Scientist: The target is a bacterial TNase-like domain-containing protein: MALLLSLALPAPAARAAEETPRRLQAEVVKVYDGASFLIRPGLRGTLTGVATPPASARGGVEAGVFLKQLLEGRTVRLEVDEELLDPSGQAQYYVFLEDGTFVNALMLIRGYGRAVVKHPNVRYRDRLVEAEQTAKASRRGIWGTEFPDPKAPAPPRPERFPAPPFPYRR

The starting design is a 72-residue minibinder: DDSNAEILRFLFSMLMEHLKKKGPSPKLIKLLKKVFGFKSKSDGSDPGFSPKNINRKDLQKLFREVFDLAAE

Folding the sequences together gives this model.
């Protein structure tokens, strides 16, 4: 029994190819809100696995200001999961800063949004769920009564976002 | 409706930037032909891509292929 499972699961060389996600370097031209942005030369994209309040709701303006300060005018690295388009037909990405900061998780750990991880886009499920759980436990942003100062520098805590943005292992 | 056309224009732009930086290659030319296969002279306004010629599954596959090329 374990013999067959071992041969089926760990053996295929095809799995090794899946463990090296490609990332596209791109410039963010504009940030629209806490979850959506425009990349050069002109495609709107969203944060995979993240939902933020609309600008009309509590936390929406703060999420938008924070994401704008992180991304607007900057070069980022984009990674796609299995479904490149969300249900509305918008491109969706995992976004990494040049220093390796995982932006999708950062939005969650600061309390600016909720994890909305759904099959087949589960590459960073554990990271995103953990970030959300941390924000909940600390009563941050939407989970509490006060929002982080959006003008404060992004926290330099790569280790709190499970390692630099390497492919999900094991 | 027009999301597909926006995506195809973006993919075309990515391929042209790749061509400018890295020069032609068989893979690049193949992908350009695929993207041009969905370009339309349609309604006389002219410079668009027709979403009617591509379903969502094929668009995502094309997007991934272009994305992977540009990320090399």

Where do they meet?

Colleague: On target strands and loops with many nonpolar side chains. From binder helix 1, F10 lies against target I39, P41 and L43. From helix 3, F63 covers target L43, L84, L85 and A91, while F67 covers target L24 and L78 through V80. Binder R56, Q60 and R64 hydrogen-bond to the backbone of the target's D81–D86 loop, and R56 forms a salt bridge with target E83. All structures and effects here come from computation, not experiment. Each design is compared with the best so far, the parent sequence.

Scientist: What does E6→Q/I7→R/R56→N/F67→H do to the binder?

Colleague: It ranks far worse. N56 loses the salt bridge and backbone bonds, and H67 keeps only target L24. In helix 1, Q6 shifts from target L43 to G42, and R7 leaves target L85 for G89. Polar and nonpolar anchoring probably both suffer.

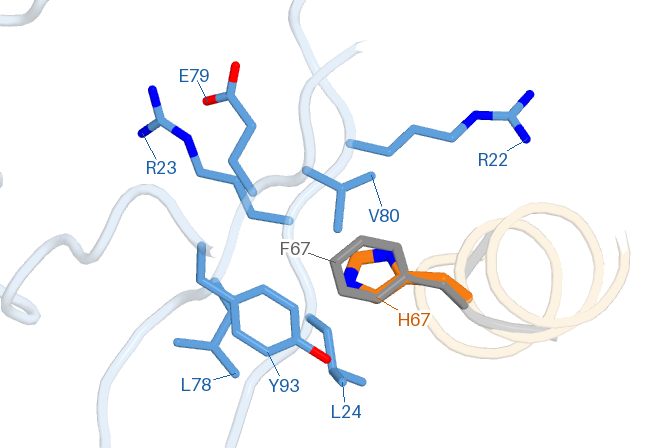
F67→H near target L24, L78 and V80, with the old side chain gray, the new one orange and target residues blue. Only one of the repeated predictions is pictured each time, with dashes for its possible hydrogen bonds; the description keeps to bonds found in a majority of the models.

Scientist: And F10→Y/R64→V/F67→W/E72→D?

Colleague: The calculation strongly disfavors it and finds no reliable binding arrangement. Valine lacks the side chain R64 uses to reach the target backbone, and tryptophan might crowd the F67 site, but both explanations are guesses.

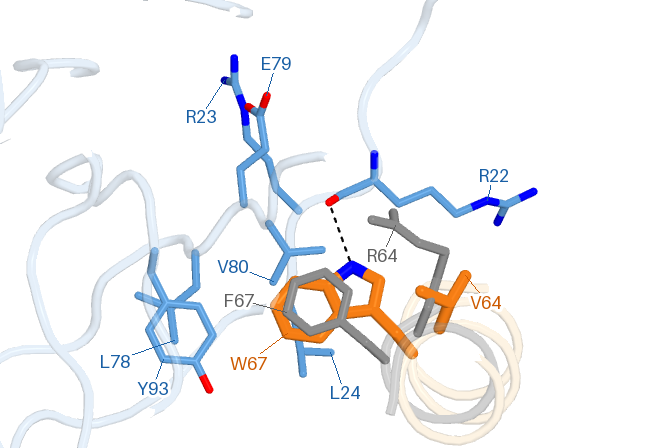
F67→W/R64→V, with target R22, L24, V80 and Y93.

Scientist: How about E6→R/F10→L/D68→F/E72→S?

Colleague: That is computed to be very unfavorable. F68 adds target V80 to its contact with target R22, but R6 lets go of target L43, and L10 keeps only L43 of the ring's former partners. Binder R56 also loses its salt bridge. Those losses seem to outweigh the gain.

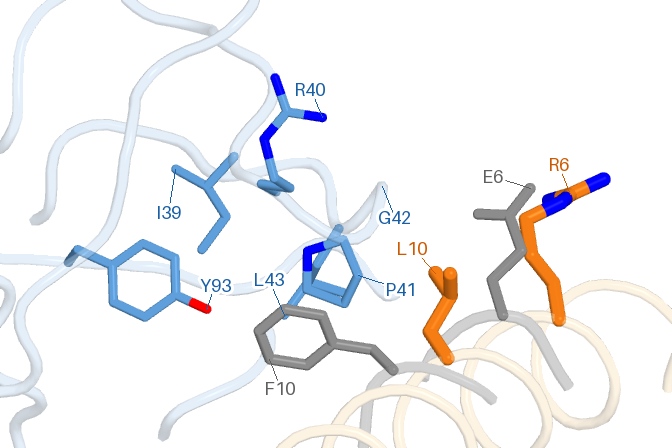
F10→L/E6→R beside target I39, P41 and L43.

Scientist: What happens with E6→V/F10→M/F63→L/F67→Y?

Colleague: It ranks much worse, and the binder cannot be placed with confidence. All three interface phenylalanines change together, which may disrupt the nonpolar fit, though no single substitution can be blamed.

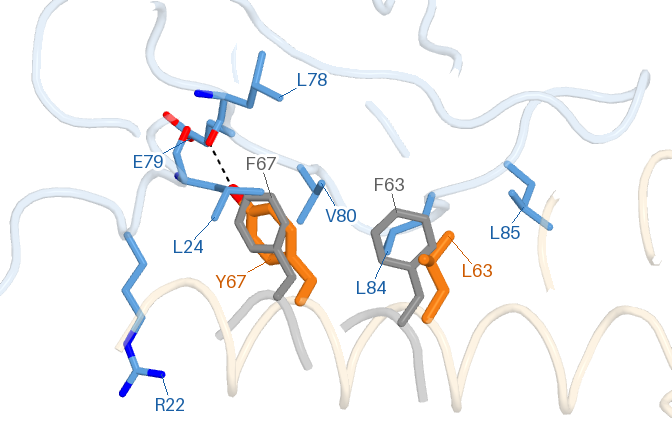
F67→Y/F63→L, with target L24, V80, L84 and L85.

Scientist: And S3→P/N4→A/I7→L/D68→Y?

Colleague: The calculation favors it, so it becomes the parent sequence. L7 touches target L43 as well as L85. Y68 keeps the contact with target R22, adds a backbone-mediated hydrogen bond to it and reaches target V80. Binder F63 trades target L43 for Y93, which F67 now meets too. P3 only grazes the target and A4 makes no lasting contact. Broader nonpolar coverage is a plausible reason, but the four substitutions share the credit.

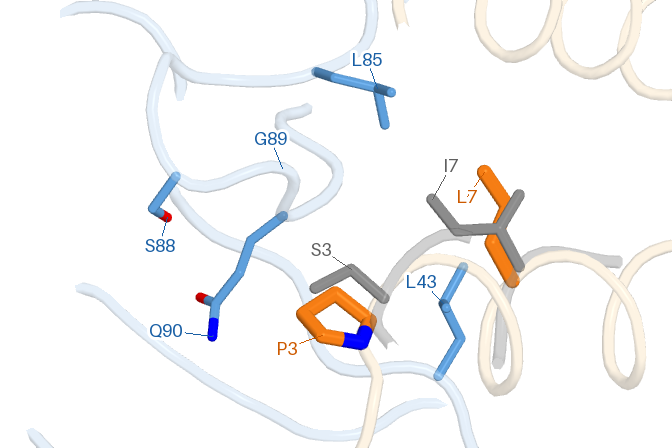
I7→L/S3→P near target L43, L85 and G89.

Scientist: From there, what about S13→L/Q60→D/F63→Y/F67→Y?

Colleague: It ranks far worse. L13 settles against target P41, and the tyrosines hydrogen-bond to target Y93 and the L78 backbone. However, Y63 loses target L85 and A91, and Y67 keeps its side-chain packing only with target L24. The shorter D60 drops the bonds to the target loop's backbone, and binder R56 loses its salt bridge. The new hydrogen bonds apparently cannot compensate.

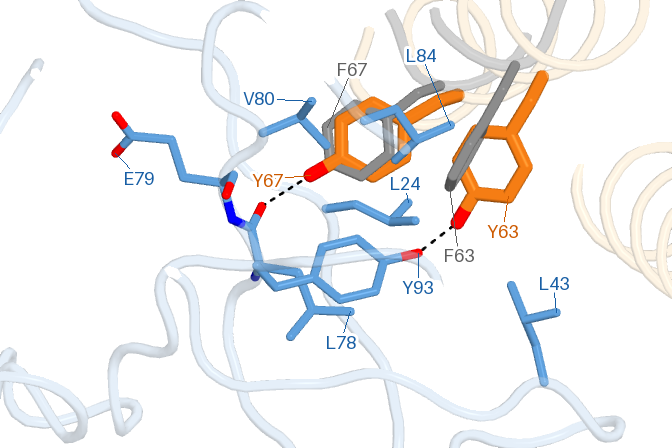
F67→Y/F63→Y, with target L24, L78, L84 and Y93.

Scientist: How does F10→Y/M16→K/F63→H/A70→V fare?

Colleague: It ranks about level, and the parent sequence stays. Y10 preserves the old ring's contacts, V70 sits more fully against target L24, and K16 is off the interface. H63 gives up target L85 and A91 but hydrogen-bonds to target Y93. Gains and losses may cancel.

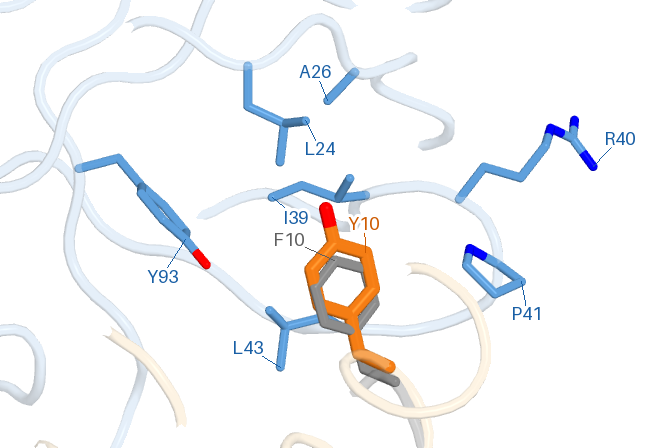
F10→Y beside target I39, P41 and L43.

Scientist: And M14→W/R56→L/R64→I/A71→S?

Colleague: It is computed to be highly unfavorable, with no dependable model of the complex. Neither leucine nor isoleucine can replace an arginine's side-chain hydrogen bonds to the target loop. That is a likely cost, although M14 and A71, both next to target L24, change too.

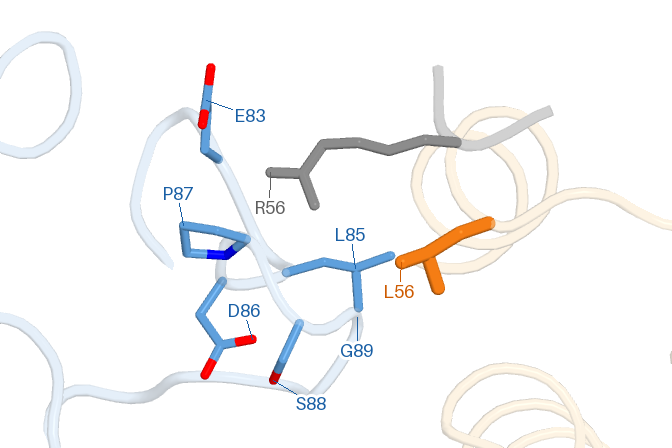
R56→L laid onto the parent's pose, near target E83, L85 and D86.

Scientist: What about F10→Y/F12→Y/D43→E/A70→L?

Colleague: This ranks better and is carried forward as the parent sequence. L70 rests on target L24, which alanine only brushed, although binder M14 loses that contact. Y10 keeps target P41 and L43 but not I39. Binder Q60 gains a hydrogen bond to target E83 and contact with target L84, while binder Y12 and E43 stay off the interface. Leucine meeting leucine is chemically sensible, but its contribution is not isolated.

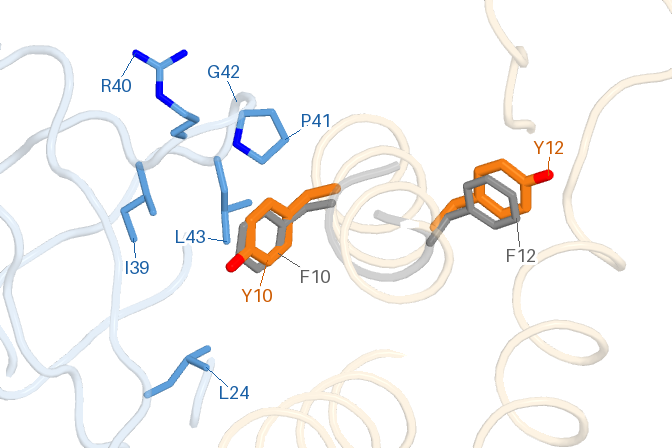
F10→Y/F12→Y, with target I39, P41 and L43.

Scientist: Then E6→P/F63→Y/F67→L/L70→M?

Colleague: It is strongly disfavored, and the calculation cannot settle on a placement. In the parent sequence, E6 now forms a salt bridge and a backbone hydrogen bond with target R44. Proline cannot supply those side-chain interactions and may distort helix 1, while L67 removes a broadly contacting ring.

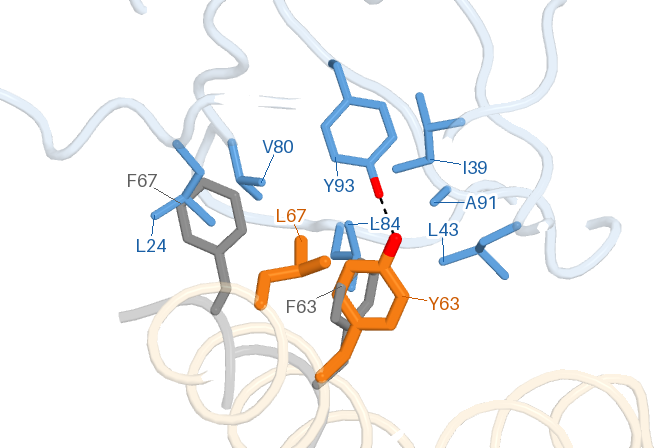
F63→Y/F67→L near target L24, V80, L84 and Y93.

Scientist: How about E6→Y/F63→Y/F67→W/L69→Y?

Colleague: That ranks far worse. W67 retains the phenylalanine's partners and bonds to the target R22 backbone. Y63 bonds to target Y93 but loses A91, and Y69 stays clear of the target. Y6 loses the pairing with target R44, and binder Y68 slips off target V80. The lost charge pair may matter, since the larger rings keep most of their contacts.

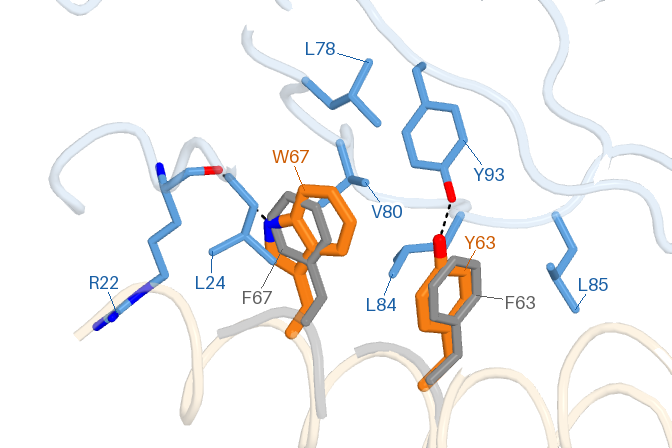
F67→W/F63→Y, with target R22, L24, L84 and Y93.

Scientist: And E6→D/M14→Q/L59→F/F67→D?

Colleague: The calculation disfavors it heavily and gives no trustworthy arrangement. D67 would bring a charge to a largely nonpolar patch, where shedding water is costly. D6 shortens the reach toward target R44, and F59 adds bulk by target L85. Any of these could contribute.

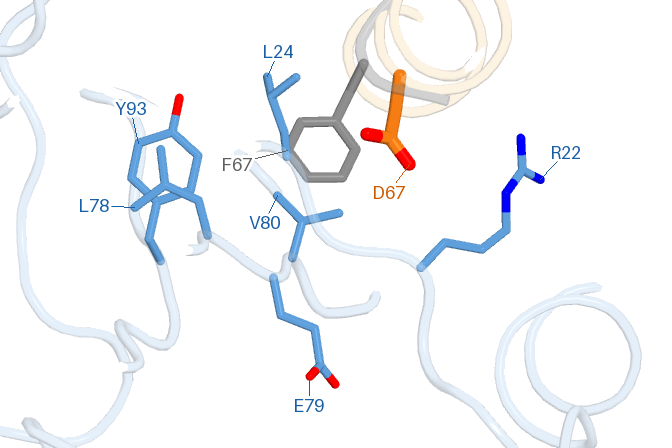
F67→D laid onto the parent's pose, near target L24, L78 and V80.

Scientist: What does E17→I/K34→I/G44→A/E72→Q do?

Colleague: The ranking is essentially unchanged, so the parent sequence is kept. Binder positions 17, 34 and 44 make no lasting contact before or after. Q72 gains a hydrogen bond with target R23, but it runs between backbones and brings no evident benefit.

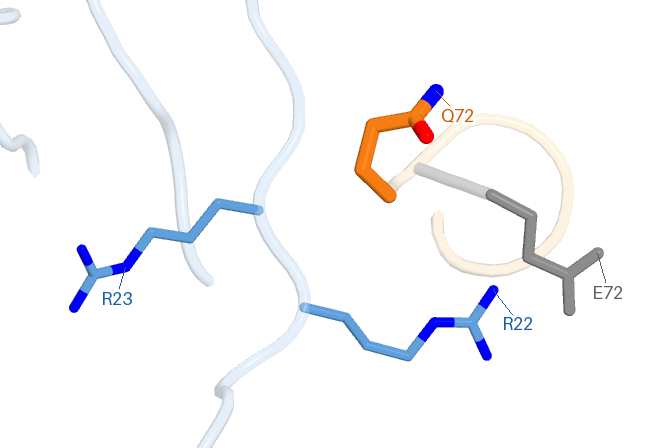
E72→Q beside target R22 and R23.

Scientist: And Y10→I/M14→E/R56→M/A71→M?

Colleague: It is computed to be very unfavorable, and how it would sit on the target is unresolved. I10 removes the ring over target P41 and L43, and M56 cannot pair with target E83. M71 might also be too large for alanine's place against target R22 and L24.

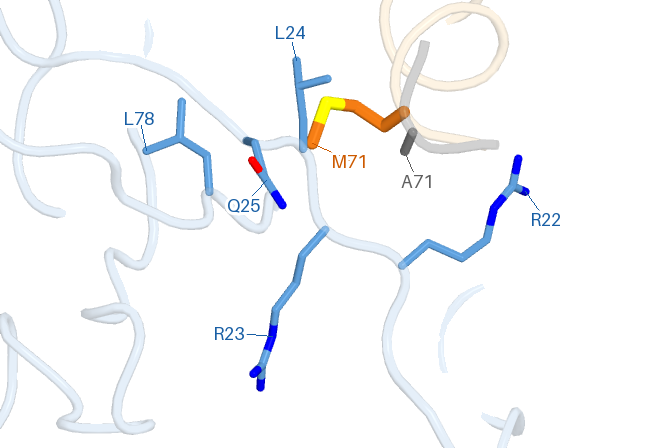
A71→M laid onto the parent's pose, with target R22, R23 and L24.

Scientist: What about D1→E/E6→D/R64→K/F67→N?

Colleague: It ranks much worse, again without a credible placement. Three substitutions conserve charge, though they alter reach or bonding geometry. The small, polar N67 is the sharpest chemical change and a reasonable suspect, but D6 and K64 also replace residues that bond to the target.

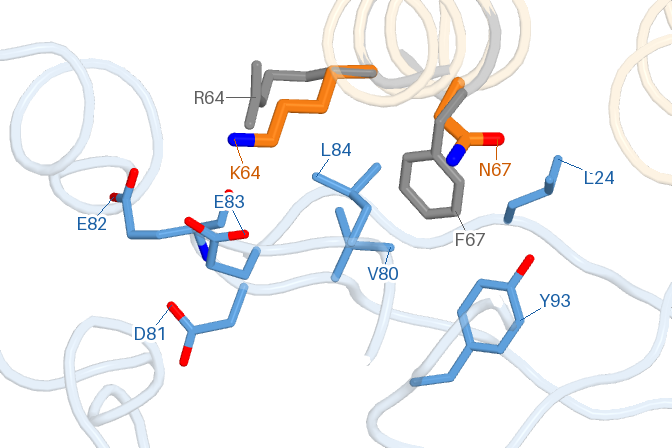
F67→N/R64→K laid onto the parent's pose, near target L24, V80, E82 and L84.

Scientist: How does P3→I/H18→R/Y68→D/L70→A compare?

Colleague: It ranks worse, by a more moderate margin. I3 adds target Q90, and R18 is off the interface. D68 keeps the backbone-mediated bond with target R22 but loses V80, A70 hardly reaches target L24, and binder R56 loses its salt bridge. Reversing two earlier substitutions here suggests that larger side chains help at this end of helix 3.

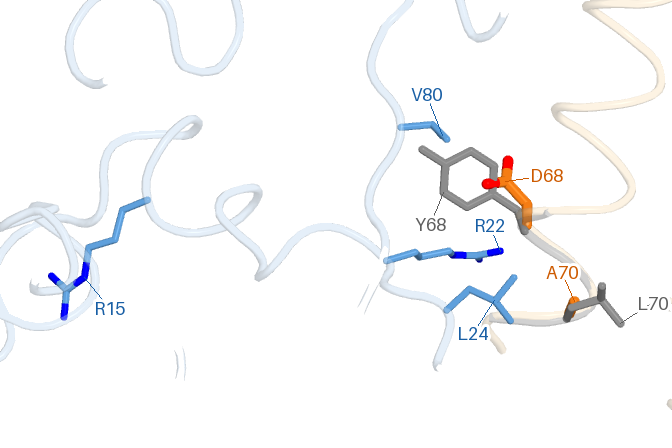
Y68→D/L70→A, with target R22, L24 and V80.

Scientist: And L7→V/Y10→W/F63→L/L69→V?

Colleague: The calculation strongly disfavors it. W10 adds target L24, I39 and a bond to the R40 backbone, V7 adds target L85, and V69 makes no lasting contact. However, L63 loses target A91 and Y93, binder R56 and L59 stop resting against target L85, and binder Q60 loses its bond to target E83. Helix 3 may be seated less well, although binder R64 gains a salt bridge with target E82. The contacts do not clearly explain so large a drop.

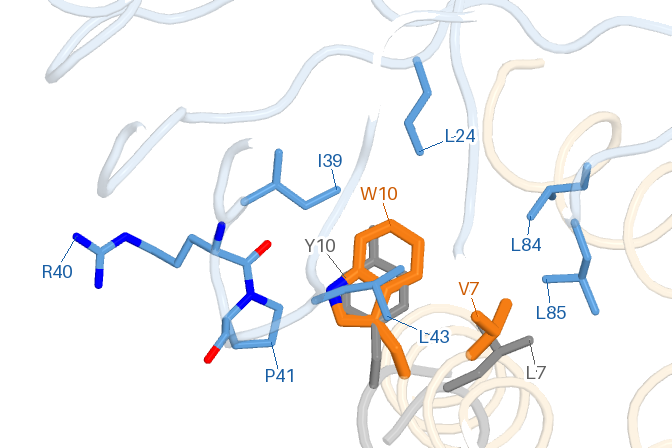
Y10→W/L7→V near target L24, I39, P41 and L43.

Scientist: Which design is best overall?

Colleague: The one combining S3→P/N4→A/I7→L/D68→Y with F10→Y/F12→Y/D43→E/A70→L. It ranks better than the start and its interface is confidently predicted, though real binding is unknown. Its sequence is: DDPAAELLRYLYSMLMEHLKKKGPSPKLIKLLKKVFGFKSKSEGSDPGFSPKNINRKDLQKLFREVFYLLAE

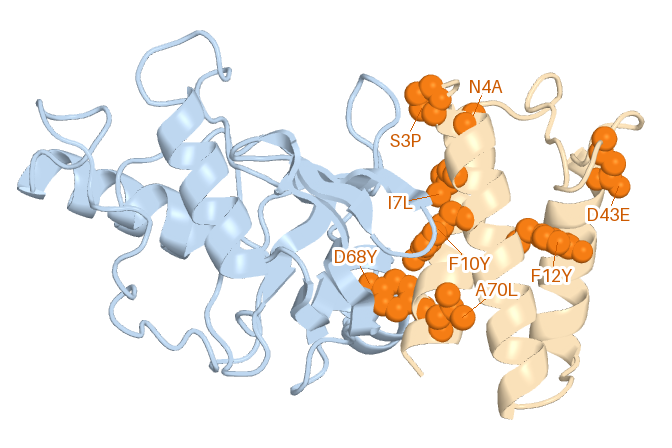
The whole final complex, with the target pale blue, the binder pale orange and side chains that differ from the start as orange spheres.

Scientist: So what does this target want from a binder?

Colleague: Substitutions come in groups, so preferences at single positions are inferences. The predictions favor a nonpolar center on helix 3, with F67 over target L24, L78, V80 and Y93, and F63 over target L84, L85, A91 and Y93. Every design replacing F67 ranks far worse. At 63, histidine appears tolerated, whereas leucine and tyrosine occur only in disfavored designs.

Around that center, they favor long polar side chains: R56, Q60 and R64 for the target's acidic loop and its exposed backbone, and E6 for target R44. Helix 1 suits leucine at 7 and phenylalanine or tyrosine at 10, covering target L43 and P41. The favored helix 3 also has L59 against target L85, Y68 against target R22 and V80, and L70 with a small A71 beside target L24.

The predictions argue against shortening or neutralizing the charged anchors, putting polar groups at 67, or giving up a close nonpolar fit for an extra hydrogen bond.